The target is a bacteriocin immunity protein from Streptococcus.

Target sequence: MEELLIESLYNLILEKDITDDERLILIRFKNLIKDDTNQGRIIIDLSENIRLLSVENISKGKTLSPKIAEFYKKISKYSEQKKNIARGIVSLGVIR

Starting nanobody, numbered sequentially rather than by an antibody scheme: QVQLQESGGGLVQAGGSLRLSCVASGRSLEGMLSVWFRQAPGKERKFVAAILESAIKYAESVKGRFTISRDNAKNTVHLQMNSLKPEDTAVYYCHSYDFDTGEHYWGKGTQVTVSS

Modelled complex:
Amino acid sequence: MEELLIESLYNLILEKDITDDERLILIRFKNLIKDDTNQGRIIIDLSENIRLLSVENISKGKTLSPKIAEFYKKISKYSEQKKNIARGIVSLGVIR
Amino acid sequence: QVQLQESGGGLVQAGGSLRLSCVASGRSLEGMLSVWFRQAPGKERKFVAAILESAIKYAESVKGRFTISRDNAKNTVHLQMNSLKPEDTAVYYCHSYDFDTGEHYWGKGTQVTVSS
């Protein structure tokens, strides 16, 4: 799962049809992935940064580029699954 | 299909407060980009505030006075408007954008009138 999302990130950086702001976010997170062993955390942080860009864009009458929106759907589902698993593990550990 | 219905508008004196609500039916607003716009007579519709999960943005003219929030249990987005000014007078529209379908949804609007 994480490898496929990281591959998509690398391919999107080269995409002609994304904005400069979108590309800069992807490049920053590509560099973080290279320097860190906790790829799951980096993907969660990437989701938050794309959300921040989305609210910024709509204030200017824009939405995310289609390929970025498609990528966001994938990483947001991954991020929610990771959060729910962590919460579930903590709850089970406390109770039983 | 998503239907949006605003409420909470009305007439208020300058310095007063109002709380707008936008209730969605059909589908959950969770995961959607929710936005408040406003339109004064004869003017273009203008951005007021947006929320996507924890990400929030305000127009500079309302920052510090307005607060956007979402109640997922009630499928409702709120706009708390404090320290209202006559220039806040407008029809306020609720808007949602669904990343899964690319669809935009709009409410019919609620009138806010701020008297001096």
């Amino acid at each position: 799962m994480e490898e496929l999302l990281i591959e998509s990130l690398y391919n999107l950086i080269l995409e002609k049809d994304i904005t400069d702001d979108e590309r800069l976010i992807l490049i920053r997170f590509k560099n973080l992935i290279k320097d860190d062993t906790n790829q799951g955390r980096i993907i969660i942080d990437l989701s938050e940064n794309i959300r921040l860009l989305s609210v910024e864009n709509i204030s200017k009458g824009k939405t995310l580029s289609p390929k970025i929106a498609e990528f966001y759907k994938k990483i947001s589902k991954y991020s929610e699954q990771k959060k729910n698993i962590a919460r579930g593990i903590v709850s089970l550990g406390v109770i039983r | 299909q998503v239907q949006l219905q605003e409420s909470g508008g009305g007439l208020v004196q300058a310095g007063g407060s109002l709380r707008l609500s936008c209730v969605a039916s059909g589908r959950s607003l969770e995961g959607m980009l929710s936005v408040w716009f406003r339109q004064a007579p004869g003017k273009e519709r203008k951005f007021v505030a947006a929320i996507l999960e924890s990400a929030i943005k305000y127009a500079e003219s309302v920052k510090g006075r307005f607060t956007i929030s979402r109640d997922n249990a009630k499928n409702t987005v709120h706009l708390q408007m404090n320290s209202l000014k006559p220039e806040d007078t407008a029809v306020y529209y609720c808007h949602s954008y669904d990343f899964d379908t690319g669809e935009h949804y709009w409410g019919k609007g609620t009138q806010v009138t701020v008297s001096s």

Every structure and binding outcome here is computed, not measured.

The first mutant is I56T, in CDR2, where the isoleucine only grazes the target's Val55. The binder with I56T is predicted to bind far less avidly than the starting nanobody, which remains the working design. No reliable binding pose emerges. So faint a contact hardly explains the loss, and Ile56 may instead support the shape of its own loop.

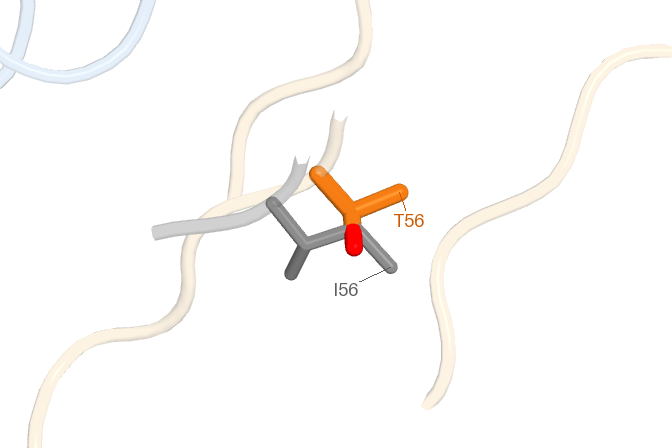
I56T, with no target residue near enough to draw; close-ups show the old side chain in gray, the new one in orange and target residues in blue. Each close-up shows one of several predicted models, with close polar atoms joined by dashes; the discussion ignores those that don't recur across predictions.

Next door, A55G removes a methyl group that rests against the target's Arg51, Leu52 and Val55. When you put A55G into the binder, predicted affinity falls sharply. The nanobody can no longer be placed with confidence. Glycine probably leaves a hole against the target helix and makes CDR2 floppier.

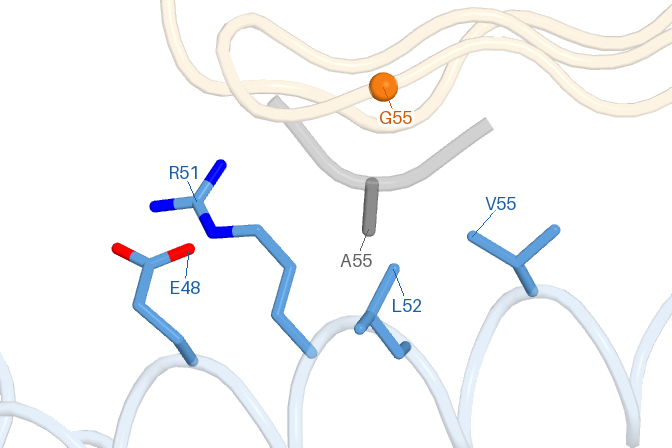
A55G beside the target's Glu48, Arg51, Leu52 and Val55.

In CDR1, L33D swaps a leucine lying against the target's Ile58 for aspartate. After L33D, the binder is expected to show a large loss in affinity relative to the working design. There is no dependable pose to inspect, but burying a carboxylate beside isoleucine would strip away its water without offering it a partner.

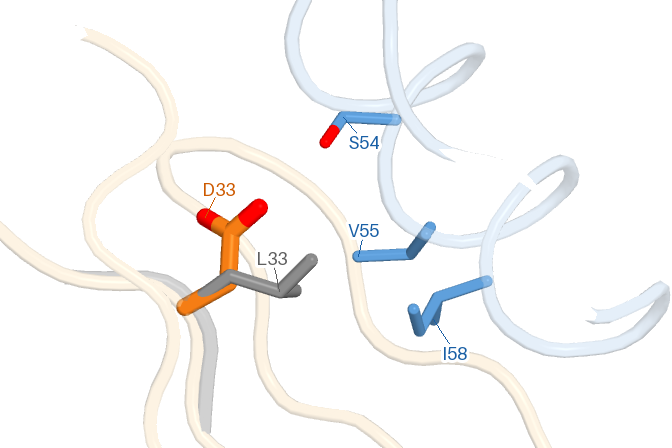
L33D overlaid on the earlier pose, near the target's Ser54, Val55 and Ile58.

H95Y changes a histidine at the base of CDR3 that makes no consistent contact with the target. By prediction, this mutant should bind far less avidly than the working design. Its placement is uncertain, and the contacts don't say why. The larger ring may disturb neighboring binder residues.

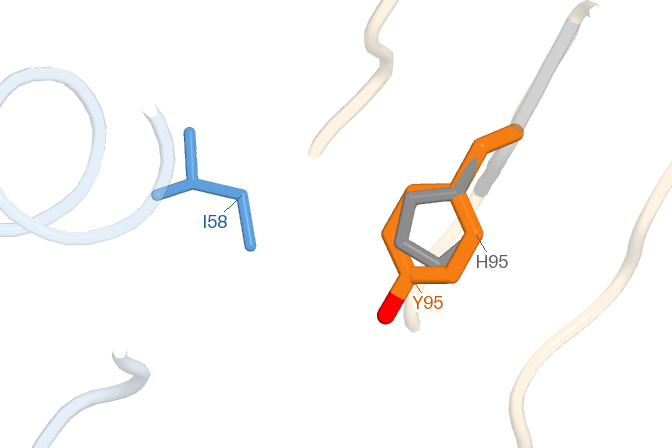
H95Y overlaid on the earlier pose, with the target's Ile58.

L52F enlarges the CDR2 leucine that touches the target's Arg51 and Tyr72. When you make this mutation, modelled affinity drops steeply. No convincing complex forms. Phenylalanine is still hydrophobic, so the likely trouble is fitting a broad, rigid ring where leucine sat.

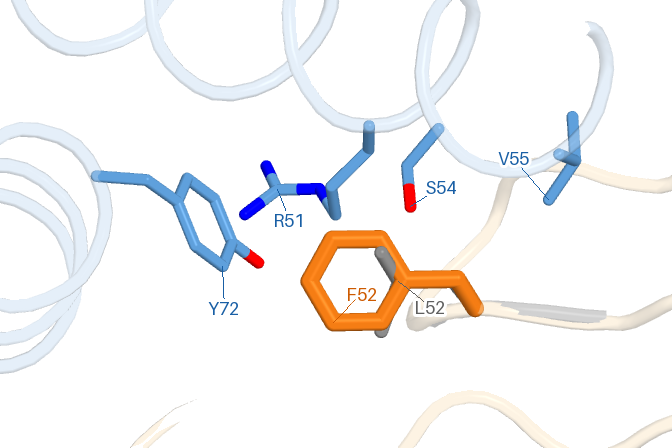
L52F on the earlier pose, with the target's Arg51, Ser54, Val55 and Tyr72.

A50K puts lysine in place of a CDR2 alanine that sits against the target's Val55. After A50K, expect a large loss in affinity relative to the working design. The prediction finds no trustworthy pose, presumably because a spot suited to a methyl group cannot take a long, charged side chain.

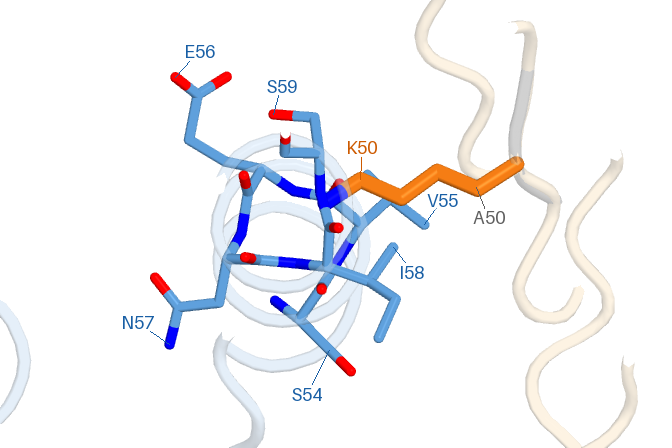
A50K on the earlier pose, alongside target residues Ser54 through Ser59.

A55S adds a hydroxyl to the alanine nestled among the target's Arg51, Leu52 and Val55. The binder with A55S is computed to bind much less avidly than the working design. Its binding mode is unresolved. Even a small polar group seems costly here, perhaps because it finds no hydrogen bond to replace those with water.

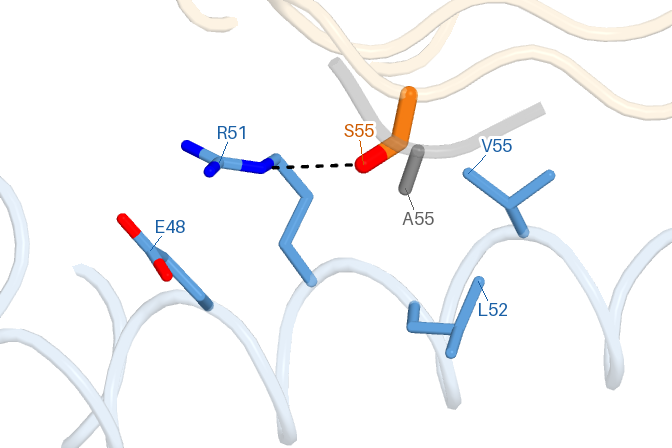
A55S among the target's Glu48, Arg51, Leu52 and Val55.

In CDR3, D100E lengthens an acidic side chain that contacts the target's Lys73. When you put D100E into the binder, predicted affinity rises, and this mutant becomes the working design. Glu100 lightly brushes the target's Lys73 and Lys77. The extra methylene may bring the negative charge within easier reach of these lysines, though such light contacts make that tentative.

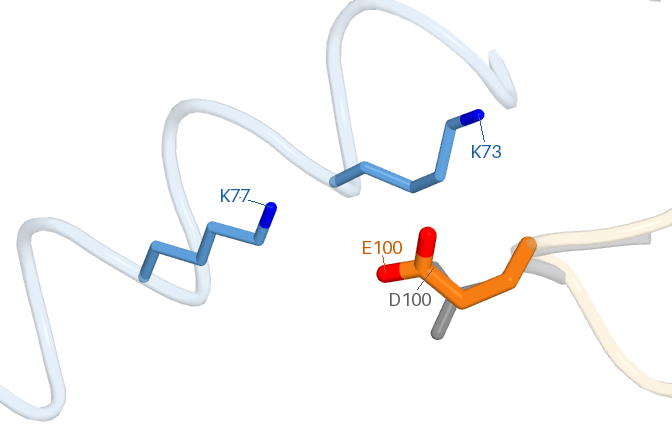
D100E with the target's Lys73 and Lys77.

With Glu100 carried forward, A55D places a charge at the alanine facing the target's Arg51, Leu52 and Val55. After A55D, the binder is predicted to lose much of the working design's affinity. It has no credible pose. You might expect aspartate to pair with the arginine, but it would probably be pressed against the leucine and valine. Together with glycine and serine, this points to a need for a small nonpolar side chain.

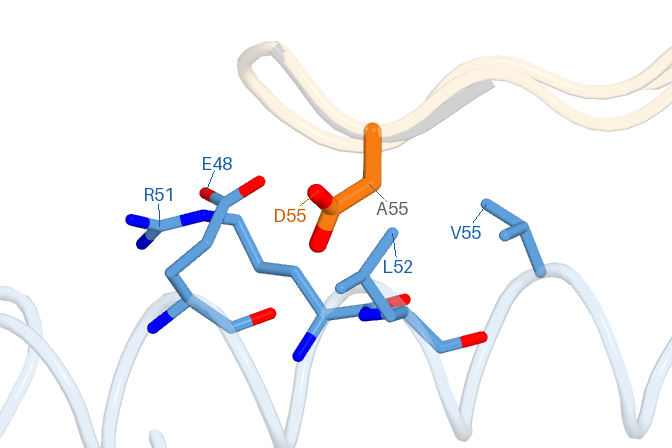
A55D on the earlier pose, facing the target's Glu48, Arg51, Leu52 and Val55.

L33F makes the leucine next to the target's Ile58 aromatic. This binder is expected to bind far less avidly than the working design. The complex cannot be modelled reliably. Hydrophobicity alone appears insufficient at position 33, where a ring may crowd the target helix.

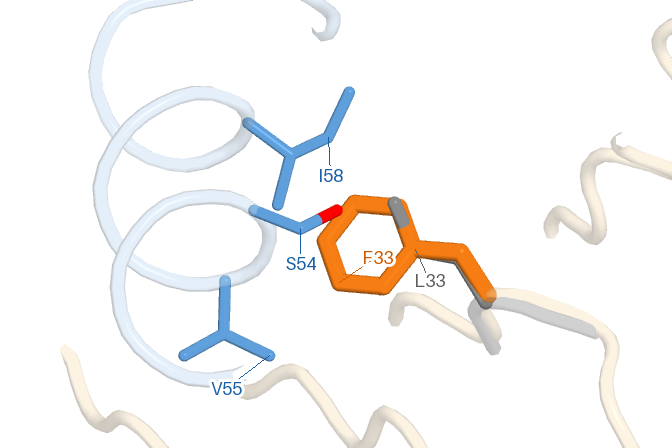
L33F on the earlier pose, beside the target's Ser54, Val55 and Ile58.

L33Y replaces the same leucine, again at the target's Ile58, with a ring bearing a hydroxyl. When you introduce L33Y, computed affinity falls a long way. No clear pose results, and the similar fate of phenylalanine suggests that bulk is the shared problem.

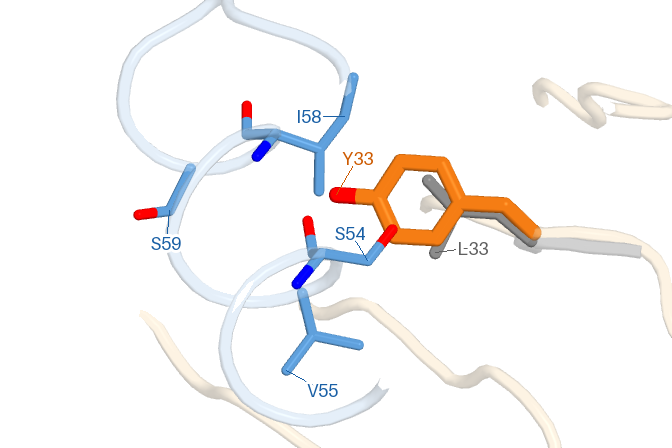
L33Y on the earlier pose, with the target's Ser54, Val55, Ile58 and Ser59.

E53I removes a CDR2 glutamate that lies against the target's Arg51 but also near its like-charged Glu80. After E53I, the prediction is a large loss in affinity relative to the working design. The nanobody's position becomes uncertain. Attraction to the arginine plausibly outweighs repulsion from the target's glutamate, and isoleucine may be a poor match for such charged surroundings.

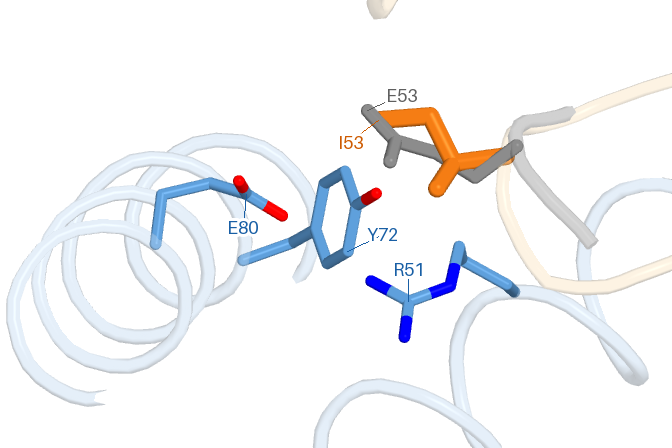
E53I on the earlier pose, with the target's Arg51, Tyr72 and Glu80.

K57S shortens a CDR2 lysine that runs along the target's Val55, Glu56 and Ser59 and forms a salt bridge with that glutamate. The binder with K57S is predicted to bind far less avidly than the working design. Ser57 keeps only the Val55 contact, while the binder's Phe99 picks up the target's Ala69. That evidently doesn't compensate, likely because lysine supplies both a charge pair and a long packing surface.

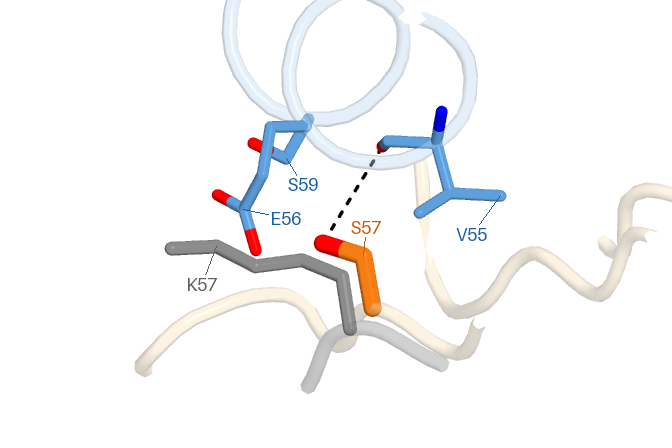
K57S with the target's Val55, Glu56 and Ser59.

H95Y comes up again, now alongside Glu100, with the histidine still lacking a stable target contact. When you put it into this background, predicted affinity drops heavily. Once more there is no reliable pose or explanation from the contacts, which fits an indirect structural role for His95.

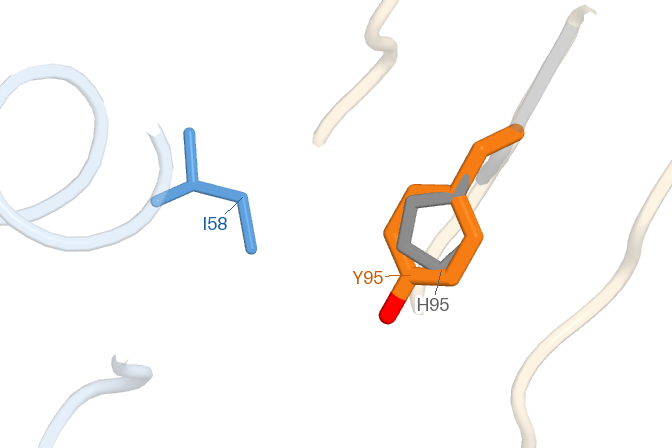
H95Y overlaid on the working design's pose, with the target's Ile58.

F99S takes away the CDR3 ring that leans on the target's Leu64, Tyr72 and Lys73. After F99S, the binder is expected to show a severe loss in affinity against the working design. No well-defined complex appears. Serine is probably too short to reach this surface and replace the ring's contacts with any of its own.

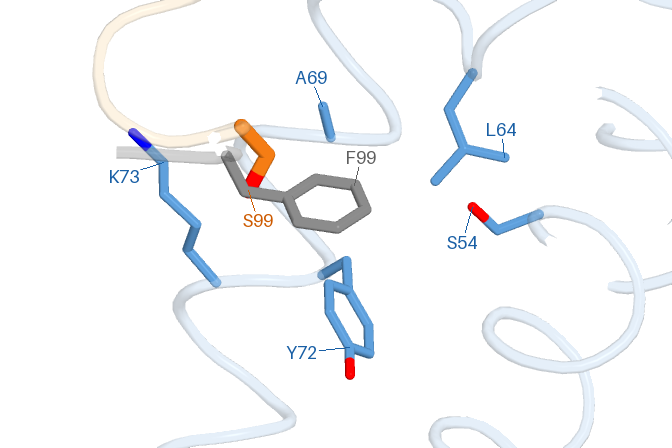
F99S on the earlier pose, with the target's Ser54, Leu64, Ala69, Tyr72 and Lys73.

L33I exchanges the leucine touching the target's Ile58 for its isomer. By prediction, this binder should bind more avidly than the working design, and it takes over, carrying L33I/D100E. Ile33 keeps the Ile58 contact and adds the target's Ser54. The binder's Phe99 also gains that serine, while its framework Phe47 loses touch with Ile58. Branching closer to the backbone seems to improve the fit without adding charge or bulk.

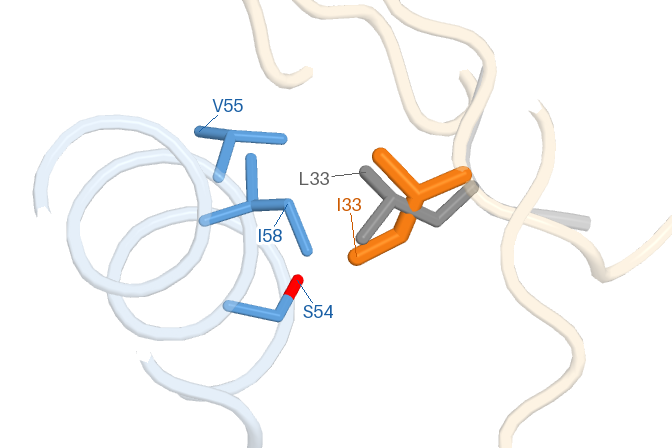
L33I with the target's Ser54, Val55 and Ile58.

E53T alters a glutamate that now forms a salt bridge with the target's Arg51, while still sitting near its Glu80. When you put E53T into the binder, modelled affinity falls, so Glu53 stays. Thr53 still touches the arginine, but the salt bridge is gone. As with isoleucine, losing the attraction appears to cost more than easing the repulsion saves.

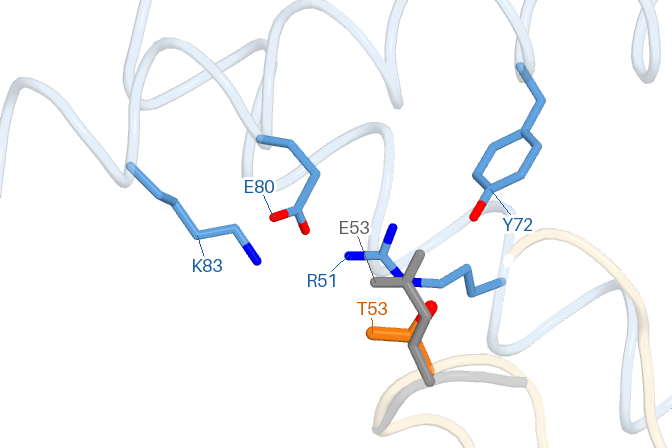
E53T with the target's Arg51, Tyr72, Glu80 and Lys83.

F99Q puts an amide in place of the ring, which at this point contacts the target's Ser54, Leu64 and Tyr72. After F99Q, the binder is predicted to gain affinity over the working design, and the mutation is kept. Gln99 gives up Tyr72, stays against Leu64 and hydrogen bonds to the target's Ser54. The binder's Glu53 also no longer sits close to the target's Glu80. Unlike serine, glutamine probably has the length to keep some packing while delivering a polar group to a partner.

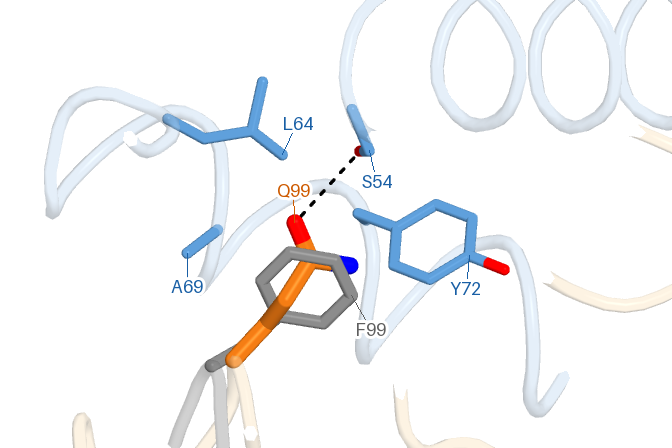
F99Q with the target's Ser54, Leu64, Ala69 and Tyr72.

The best design overall is L33I/F99Q/D100E, which has a confidently modelled interface and is predicted to bind far better than the starting nanobody.

Final sequence: QVQLQESGGGLVQAGGSLRLSCVASGRSLEGMISVWFRQAPGKERKFVAAILESAIKYAESVKGRFTISRDNAKNTVHLQMNSLKPEDTAVYYCHSYDQETGEHYWGKGTQVTVSS

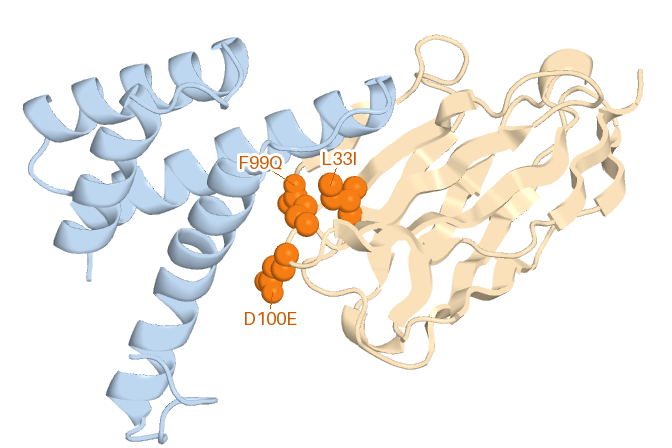
The final complex, with the target in pale blue, the binder in pale orange and the side chains of L33I/F99Q/D100E as orange spheres.

For this target, the predictions favor compact aliphatic side chains along the helix running through its Arg51, Val55 and Ile58. On the binder, that means alanine at 50 and 55, leucine at 52 and isoleucine at 33. The binder's Val35, Phe47 and Tyr97 add packing, and its Ser54 hydrogen bonds to the target's Glu48, though none of these was varied.

Around that core, they favor long polar side chains that reach a partner on the target. In the final model, the binder's Glu53, Lys57 and Glu100 form salt bridges with the target's Arg51, Glu56 and Lys73, respectively, and Gln99 hydrogen bonds to the target's Ser54.

They disfavor aromatic rings at binder positions 33 and 52, aspartate at 33 or 55, lysine at 50, and even glycine or serine at 55. They also argue against neutralizing Glu53 or shortening 57 or 99 to serine. Ile56 and His95 look worth keeping too, despite having little or no direct contact with the target.